Interviewer: What is the target?

Designer: It is CyaY from Betaproteobacteria, an iron-sulfur cluster assembly protein of the frataxin family. The site spans a beta sheet, adjoining loops and a short helical turn.

Interviewer: The target sequence is: MNESEFLAVAVAVLDAIEVQVDRWYDEQDIDIEGERNGNVLTLSFEDRSQVVINTQAPMQEIWVASRSGGFHYRLQEDGSWFDSRNNKELADALSEIISEQANTGLRVSLS

The starting minibinder, our first incumbent, is: GSSSFASNAERKSFLTSFAKQKIGQIEKQQRRVAAAEAALKKAGGDKDERAKEVRRERAILELLKVFLEDALRMIEEIPDD

The predicted pose of the binder on its target:
């Protein structure tokens, strides 16, 4: 997959997260603020913690940083994003990270 | 698959450049944290707002360090070509 094709797919992931964050605010009054700067999406939580999600086209990965550490996800043939070090799919990992930092159960969907 | 960025030497070179960029960003962010802390020390009736700013600037610094540490770990884990 070339860099341009990768960015198109990876940016769609960031877009989907932004849409869901906006929907959680609108529908559930959940106070998570998303800020997008190009290939970087930063989520800020009520306790002032953050999650940073960025695309790394040269590595063909999506990178996530949170207070629990740094994680990397590679696009699979089935369209999922997988962290082989931790055996975690991106949507599941983000659901856990975001739920912890928001202190409520939230589900990220990246289909 | 094999892209133009497939060699381990190229991956390590990219990660080294990324780490250098994060070091520079950390140095700048440390100054922003110090400025926010100084503003809190001088604060009168706006202490709550200054304290929130300190927490925000520290959170940014924390994640810059996470990215740096992660890049350095990847460089160590990637085998030689």
């Amino acid at each position: 997959m070339n860099e341009s094709e990768f960015l198109a797919v990876a940016v769609a992931v960031l877009d989907a997260i932004e849409v869901q964050v906006d929907r959680w605010y609108d529908e559930q009054d959940i106070d998570i603020e998303g800020e997008r700067n190009g290939n970087v999406l930063t989520l800020s939580f009520e306790d002032r913690s953050q999650v940073v999600i960025n695309t790394q086209a040269p590595m063909q990965e999506i990178w996530v940083a949170s207070r629990s550490g740094g994680f990397h996800y590679r696009l699979q043939e089935d369209g999922s994003w997988f962290d082989s070090r931790n055996n975690k799919e991106l949507a599941d990992a983000l659901s856990e990270i975001i739920s912890e930092q928001a202190n409520t159960g939230l589900r990220v969907s990246l289909s | 698959g094999s892209s133009s960025f497939a060699s381990n030497a190229e991956r390590k070179s990219f990660l080294t450049s990324f780490a250098k960029q994060k070091i520079g960003q950390i140095e700048k962010q440390q100054r922003r944290v110090a400025a926010a802390e100084a503003a809190l020390k001088k604060a009168g009736g706006d202490k709550d707002e200054r304290a929130k700013e300190v927490r925000r600037e520290r959170a940014i610094l924390e994640l810059l360090k996470v990215f740096l540490e992660d890049a350095l770990r990847m460089i160590e884990e990637i085998p030689d070509d």

How does it sit?

Designer: Two helices lie against the site. All structures and outcomes here are computed, and none of these binders has been made or assayed.

Interviewer: The first step changes the binder's Arg32 to Lys and Arg56 to Lys.

Designer: Predicted affinity is essentially unchanged. Position 32, in helix 1, has no lasting contact either way. In helix 2, Lys56 grazes the target's Arg48, keeping a positive charge beside another.

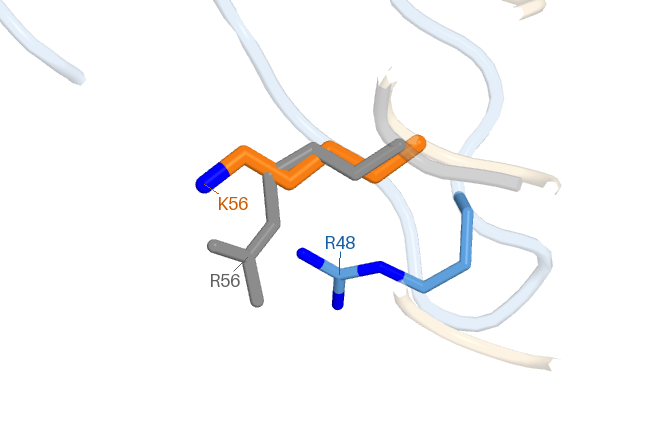
Arg56 to Lys near Arg48, with the old side chain gray, the new one orange and target residues blue. Here and below, any dashes link polar atoms that lie close in one sampled model; the text goes by what most predictions agree on, which may be fewer bonds.

Interviewer: What about Phe18 to Tyr, Lys47 to Arg, Arg56 to Lys and Arg58 to Lys?

Designer: The variant is level with the incumbent by the score. Tyr18 in helix 1 rests on the target's Trp63, as Phe did. The other swaps conserve charge and make little or no contact.

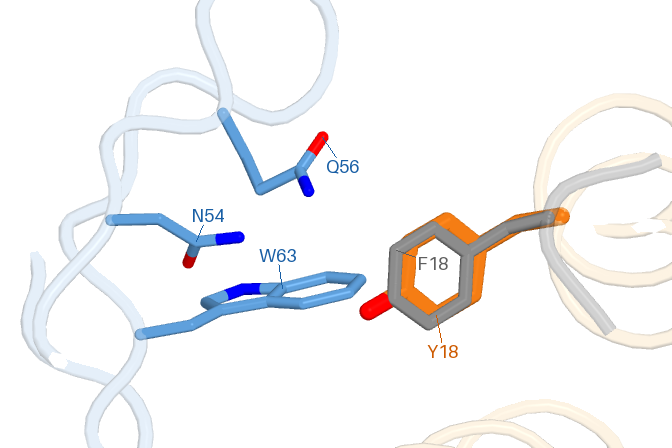
Phe18 to Tyr, with target Asn54, Gln56 and Trp63.

Interviewer: And Phe14 to Ala with Arg56 to Lys?

Designer: That is expected to reduce affinity. Phe14 in helix 1 covers the target's Gln56, Pro58 and Met59, while Ala reaches only Pro58. Since Lys56 appears in both neutral variants, the lost nonpolar cover is the likelier cause.

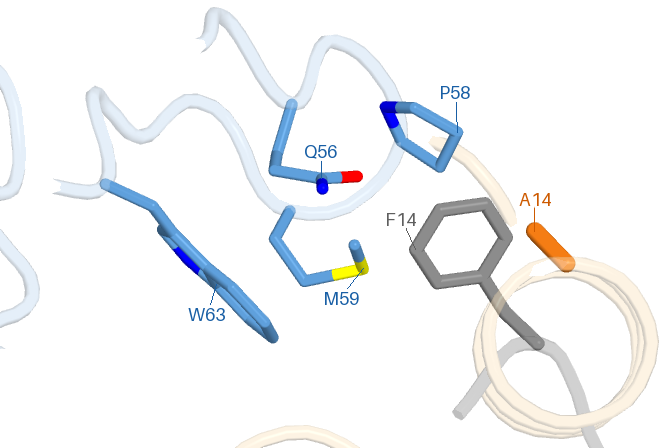
Phe14 to Ala, with target Gln56, Pro58, Met59 and Trp63.

Interviewer: Next come Phe14 to Trp, Arg55 to Gln, Leu63 to His and Phe67 to Tyr.

Designer: Predicted affinity decreases sharply, and no reliable complex emerges. In the incumbent, helix 2 sets Leu63 against target residues 50 to 52, Ala65 and Ser66, and Phe67 against Val52, Trp63 and Ala65. Polar groups may suit this largely nonpolar patch poorly, but four substitutions share the blame.

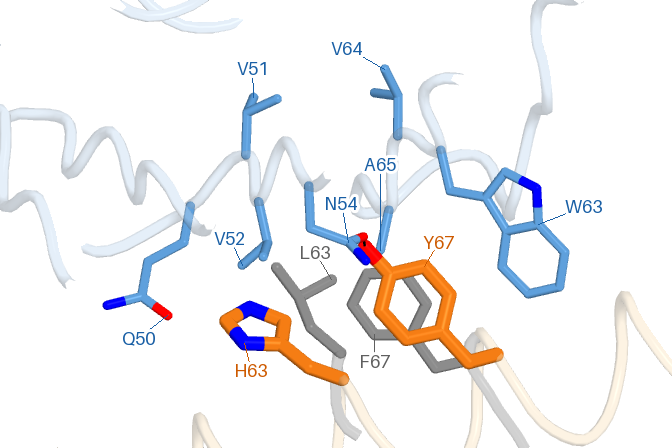
Leu63 to His and Phe67 to Tyr, with target Gln50, Val52, Trp63 and Ala65.

Interviewer: Suppose Phe14 to Ala comes with Phe18 to Val.

Designer: The pair is expected to enhance affinity, and becomes the incumbent. The pose shifts. Val18 touches the target's Gln56 and Pro58 as well as Trp63, and the binder's Lys22 gains a hydrogen bond to target Asn54. Ala14 fares poorly in the variant that keeps Phe18, so shrinking both may let helix 1 settle differently.

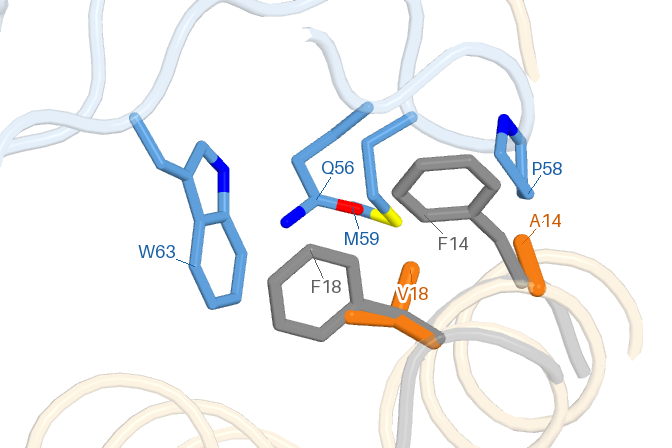
Phe18 to Val and Phe14 to Ala, old binder overlaid on the new pose, with target Gln56, Pro58, Met59 and Trp63.

Interviewer: Now Arg11 to Lys, Gln21 to Arg, Gln25 to Met and Arg32 to Ile, all in helix 1?

Designer: Predicted affinity holds steady, so the incumbent stays. Arg21 gains a salt bridge to the target's Glu3 and touches Pro58, but Ile32 loses the bridge Arg32 now makes to target Glu35. Those effects may cancel. Positions 11 and 25 remain marginal.

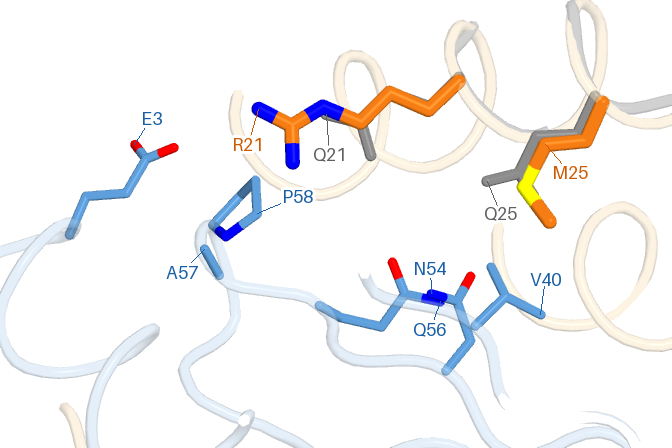
Gln21 to Arg and Gln25 to Met, with target Glu3, Val40, Asn54 and Pro58.

Interviewer: What do Phe67 to Tyr and Arg73 to His do?

Designer: They are far inferior by the score, with no dependable pose. Phe67 now lies against the target's Val52, Asn54, Trp63, Val64 and Ala65, where a buried hydroxyl might lack a partner. Arg73 sits near the like-charged target Arg85, and its replacement could also matter.

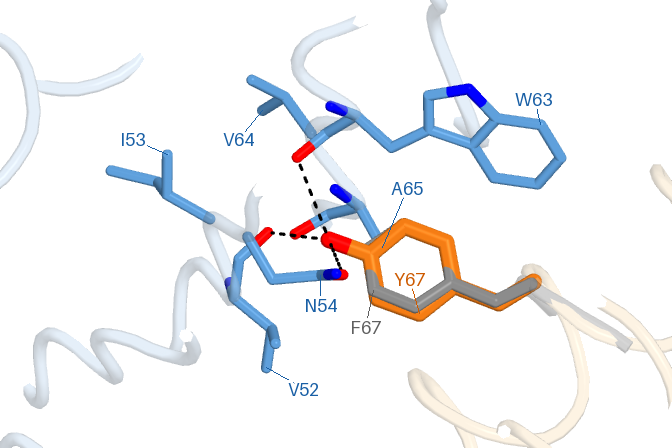
Phe67 to Tyr, with target Val52, Asn54, Trp63, Val64 and Ala65.

Interviewer: Consider Arg32 to Met, Leu63 to Asp, Phe67 to Tyr and Asp70 to Pro.

Designer: Affinity is expected to fall steeply, and the binder cannot be placed with confidence. Asp63 would bring charge to the nonpolar patch. Pro70 would remove a hydrogen bond to the target's His72 and could kink helix 2. No single cause is isolated.

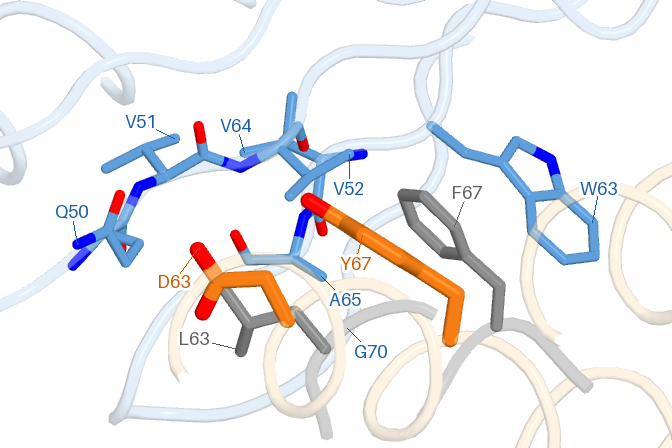
Phe67 to Tyr and Leu63 to Asp, overlaid on the earlier pose, with target Gln50, Val52, Trp63 and Ala65.

Interviewer: How about Ser4 to Leu, Lys52 to Arg, Arg55 to Glu and Leu64 to Phe?

Designer: Predicted affinity increases, and all four carry forward. Leu4, in the N-terminal loop, meets the target's Met59 and Gln60, whereas Ser only brushes target Arg74. In helix 2, Glu55 turns repulsion with target Arg48 into a salt bridge, though Arg52 brings a new positive charge against it. Phe64 covers target Val40 and Val52, where Leu just skims Val52. Better packing and charge pairing plausibly share the credit.

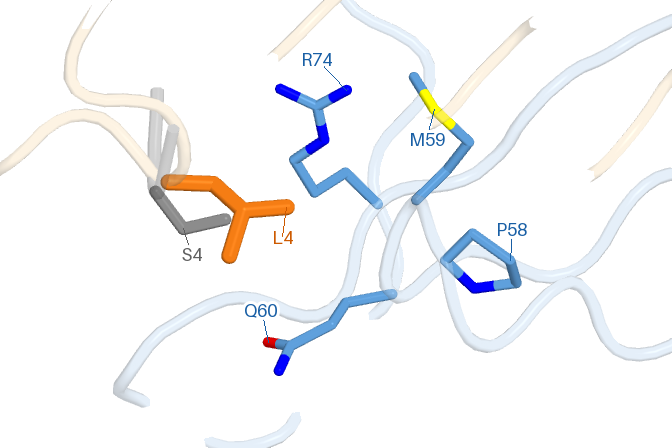
Ser4 to Leu, with target Pro58, Met59, Gln60 and Arg74.

Interviewer: And Phe67 to Pro with Arg73 to Leu?

Designer: A large drop in affinity is predicted, without a credible pose. Proline would remove the ring from the target's sheet and interrupt the helix's backbone hydrogen bonds. The part played by Leu73 cannot be separated.

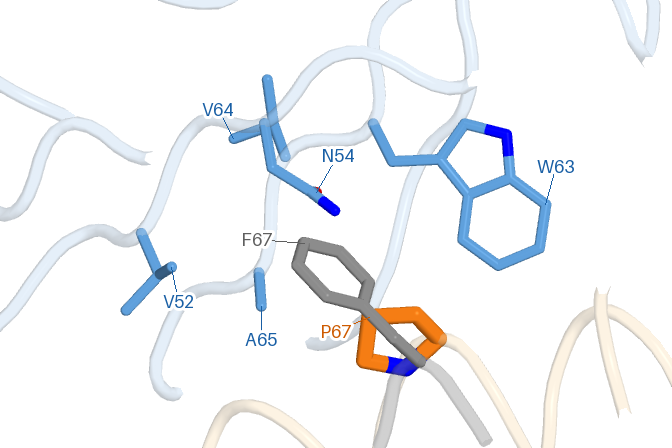
Phe67 to Pro, with target Val52, Asn54, Trp63, Val64 and Ala65.

Interviewer: Take Glu55 to Asn, Ile60 to Leu, Phe67 to Ser and Arg73 to Lys.

Designer: By the score this is much inferior, and its placement is uncertain. Small, polar Ser67 probably leaves a gap. Asn55 gives up the charge pairing with the target's Arg48, and Leu60 reshapes a side chain that rests on target Thr42 and Gln50.

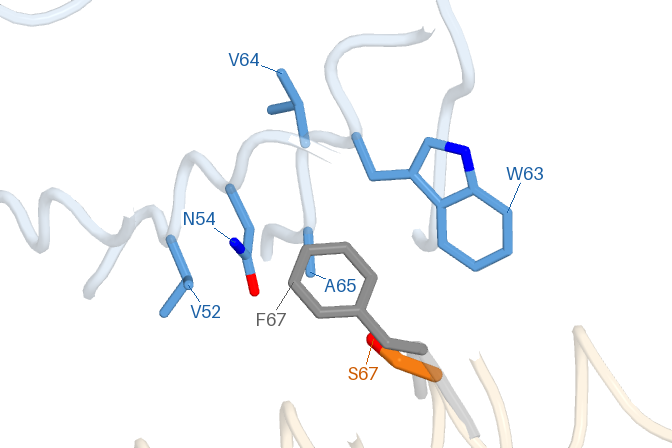
Phe67 to Ser, overlaid on the earlier pose, with target Val52, Trp63 and Ala65.

Interviewer: What follows from Ser13 to Ala and Gln21 to Glu?

Designer: No appreciable change in affinity is expected. Position 13 stays clear of the target. Glu21 only brushes target Asn54 and Gln56, much as Gln brushes Gln56 and Pro58, so this edge seems tolerant of either charge.

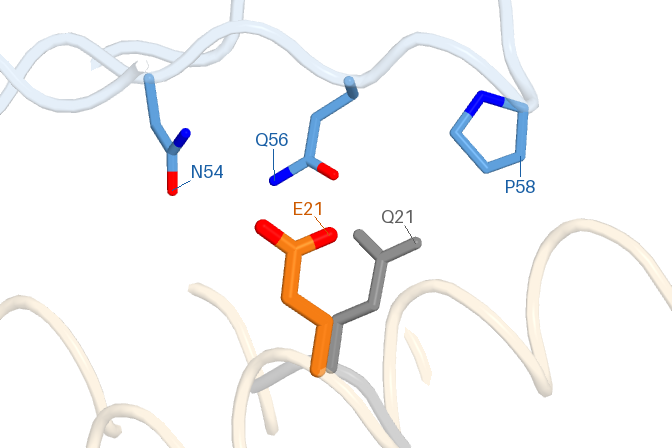
Gln21 to Glu, with target Asn54, Gln56 and Pro58.

Interviewer: Then Leu15 to Phe and Arg52 to His?

Designer: Predicted affinity decreases. Phe15 in helix 1 keeps Leu's contacts with the target's Met59 and Trp63, and His52 hydrogen-bonds to target Arg48. However, the binder's Ala14, Val18 and Met74 each lose a contact. The bulkier ring may push them away, though that is an inference.

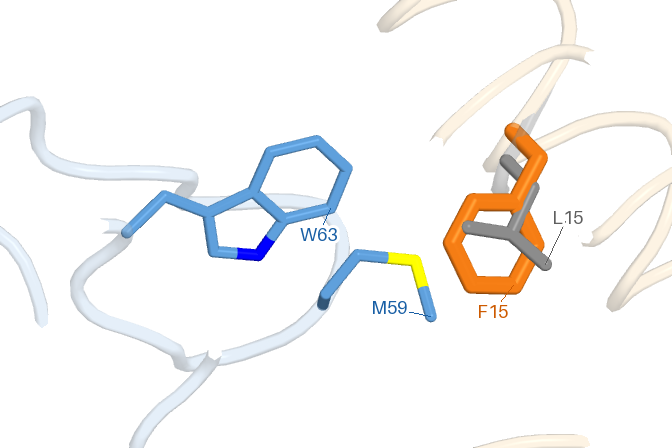
Leu15 to Phe, with target Met59 and Trp63.

Interviewer: How do Lys22 to Arg and Arg32 to Gln compare?

Designer: They roughly tie with the incumbent by the score. Position 22 trades its hydrogen bond to the target's Asn54 for one to Gln56. Gln32 drops the bridge to target Glu35, which again looks dispensable.

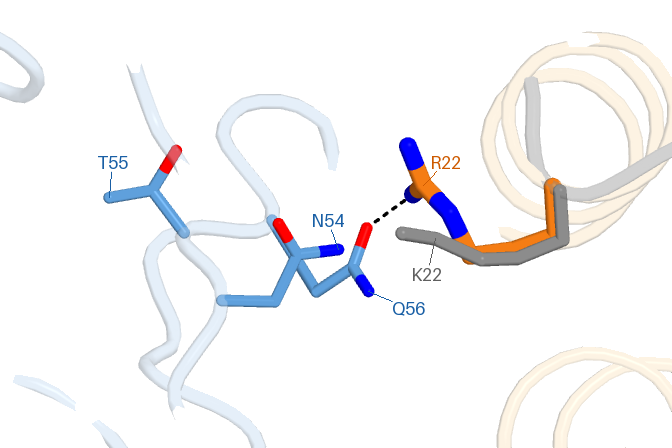
Lys22 to Arg, with target Asn54, Thr55 and Gln56.

Interviewer: What of Val18 to Tyr, Arg56 to Glu, Leu63 to Ala and Phe67 to Gln?

Designer: These are expected to reduce affinity greatly, leaving no trustworthy pose. Ala63 and Gln67 would strip nonpolar bulk from the sheet. Arg56 now pairs with the target's Glu35 and hydrogen-bonds to Ser44, so Glu there could repel, while Tyr18 may crowd the shifted helix.

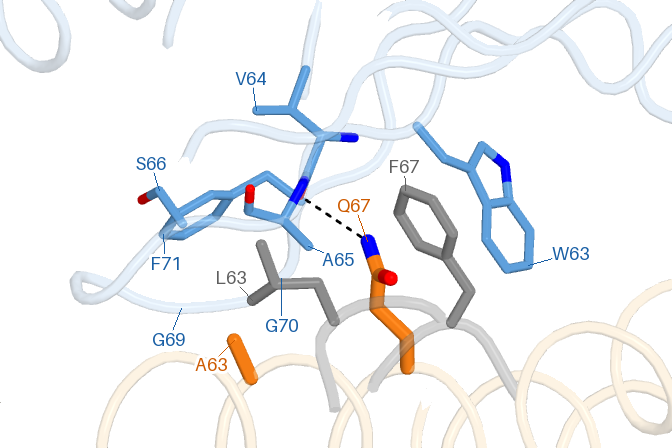
Phe67 to Gln and Leu63 to Ala, with target Trp63, Val64, Ala65 and Ser66.

Interviewer: And Val18 to Ile, Glu55 to Tyr, Leu63 to Arg and Phe67 to Leu?

Designer: Predicted affinity plunges, and the binding mode is unresolved. Arg63 would put a long, charged side chain on the target's valines, Leu67 offers less surface than a ring, and Tyr55 forfeits the salt bridge. Any of these could contribute.

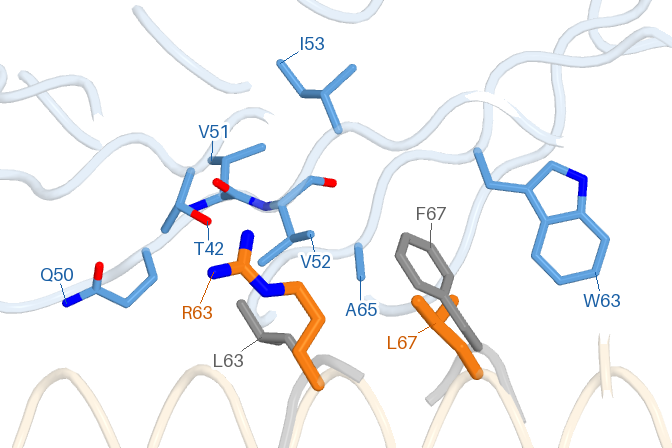
Phe67 to Leu and Leu63 to Arg, overlaid on the earlier pose, with target Gln50, Val52, Trp63 and Ala65.

Interviewer: What happens with Ala59 to Tyr and Phe67 to Trp?

Designer: Expected affinity stays about the same, and the incumbent remains. Trp67 keeps Phe's contacts, adds the target's Ile53 and hydrogen-bonds to the Val64 backbone. Tyr59 in helix 2 lies on target Ser49 and Gln50, where Ala hardly reaches. The binder's Leu15 and Val66 each lose a contact, perhaps offsetting those gains.

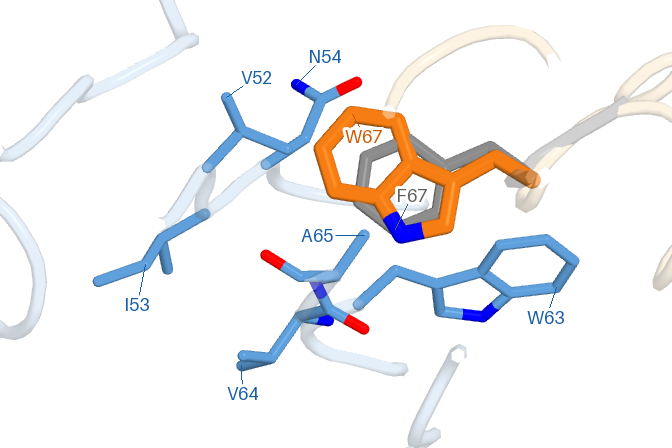
Phe67 to Trp, with target Val52, Ile53, Trp63 and Val64.

Interviewer: Which design is best overall?

Designer: The one carrying Leu4, Ala14, Val18, Arg52, Glu55 and Phe64 is superior by the score, with a confidently modelled interface: GSSLFASNAERKSALTSVAKQKIGQIEKQQRRVAAAEAALKKAGGDKDERAREVERERAILELFKVFLEDALRMIEEIPDD

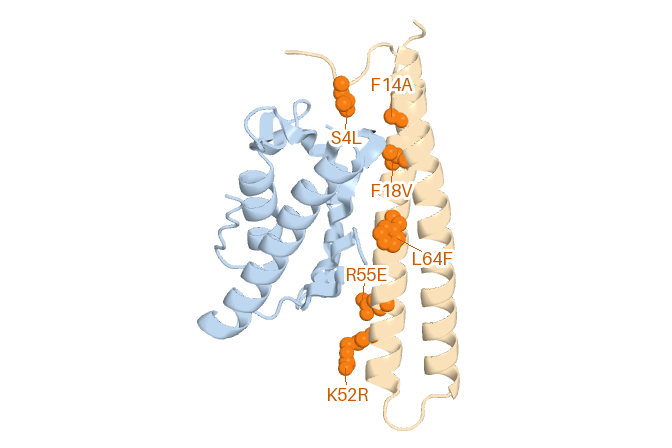
The final complex, target pale blue and binder pale orange, with side chains that differ from the start as orange spheres.

Interviewer: So what does this target want from a binder?

Designer: The predictions favor nonpolar cover from helix 2 over the target's Val52, Trp63 and Ala65, supplied by Leu63, Phe64 and either Phe or Trp at 67. Near the target's Pro58 and Met59, they favor compact Ala14 and Val18 together, along with Leu15 and Leu4. Around the rim, the favored design pairs Glu55 with target Arg48 and Arg56 with target Glu35, while binder positions 21 and 32 tolerate variety.

They argue against polar or smaller side chains at binder positions 63 and 67, proline in helix 2 and, more tentatively, extra bulk at 15. Those warnings all rest on combined substitutions: every large predicted loss changes position 67 together with 63 or 73, so keeping Leu63, Phe67 and Arg73 is the cautious choice.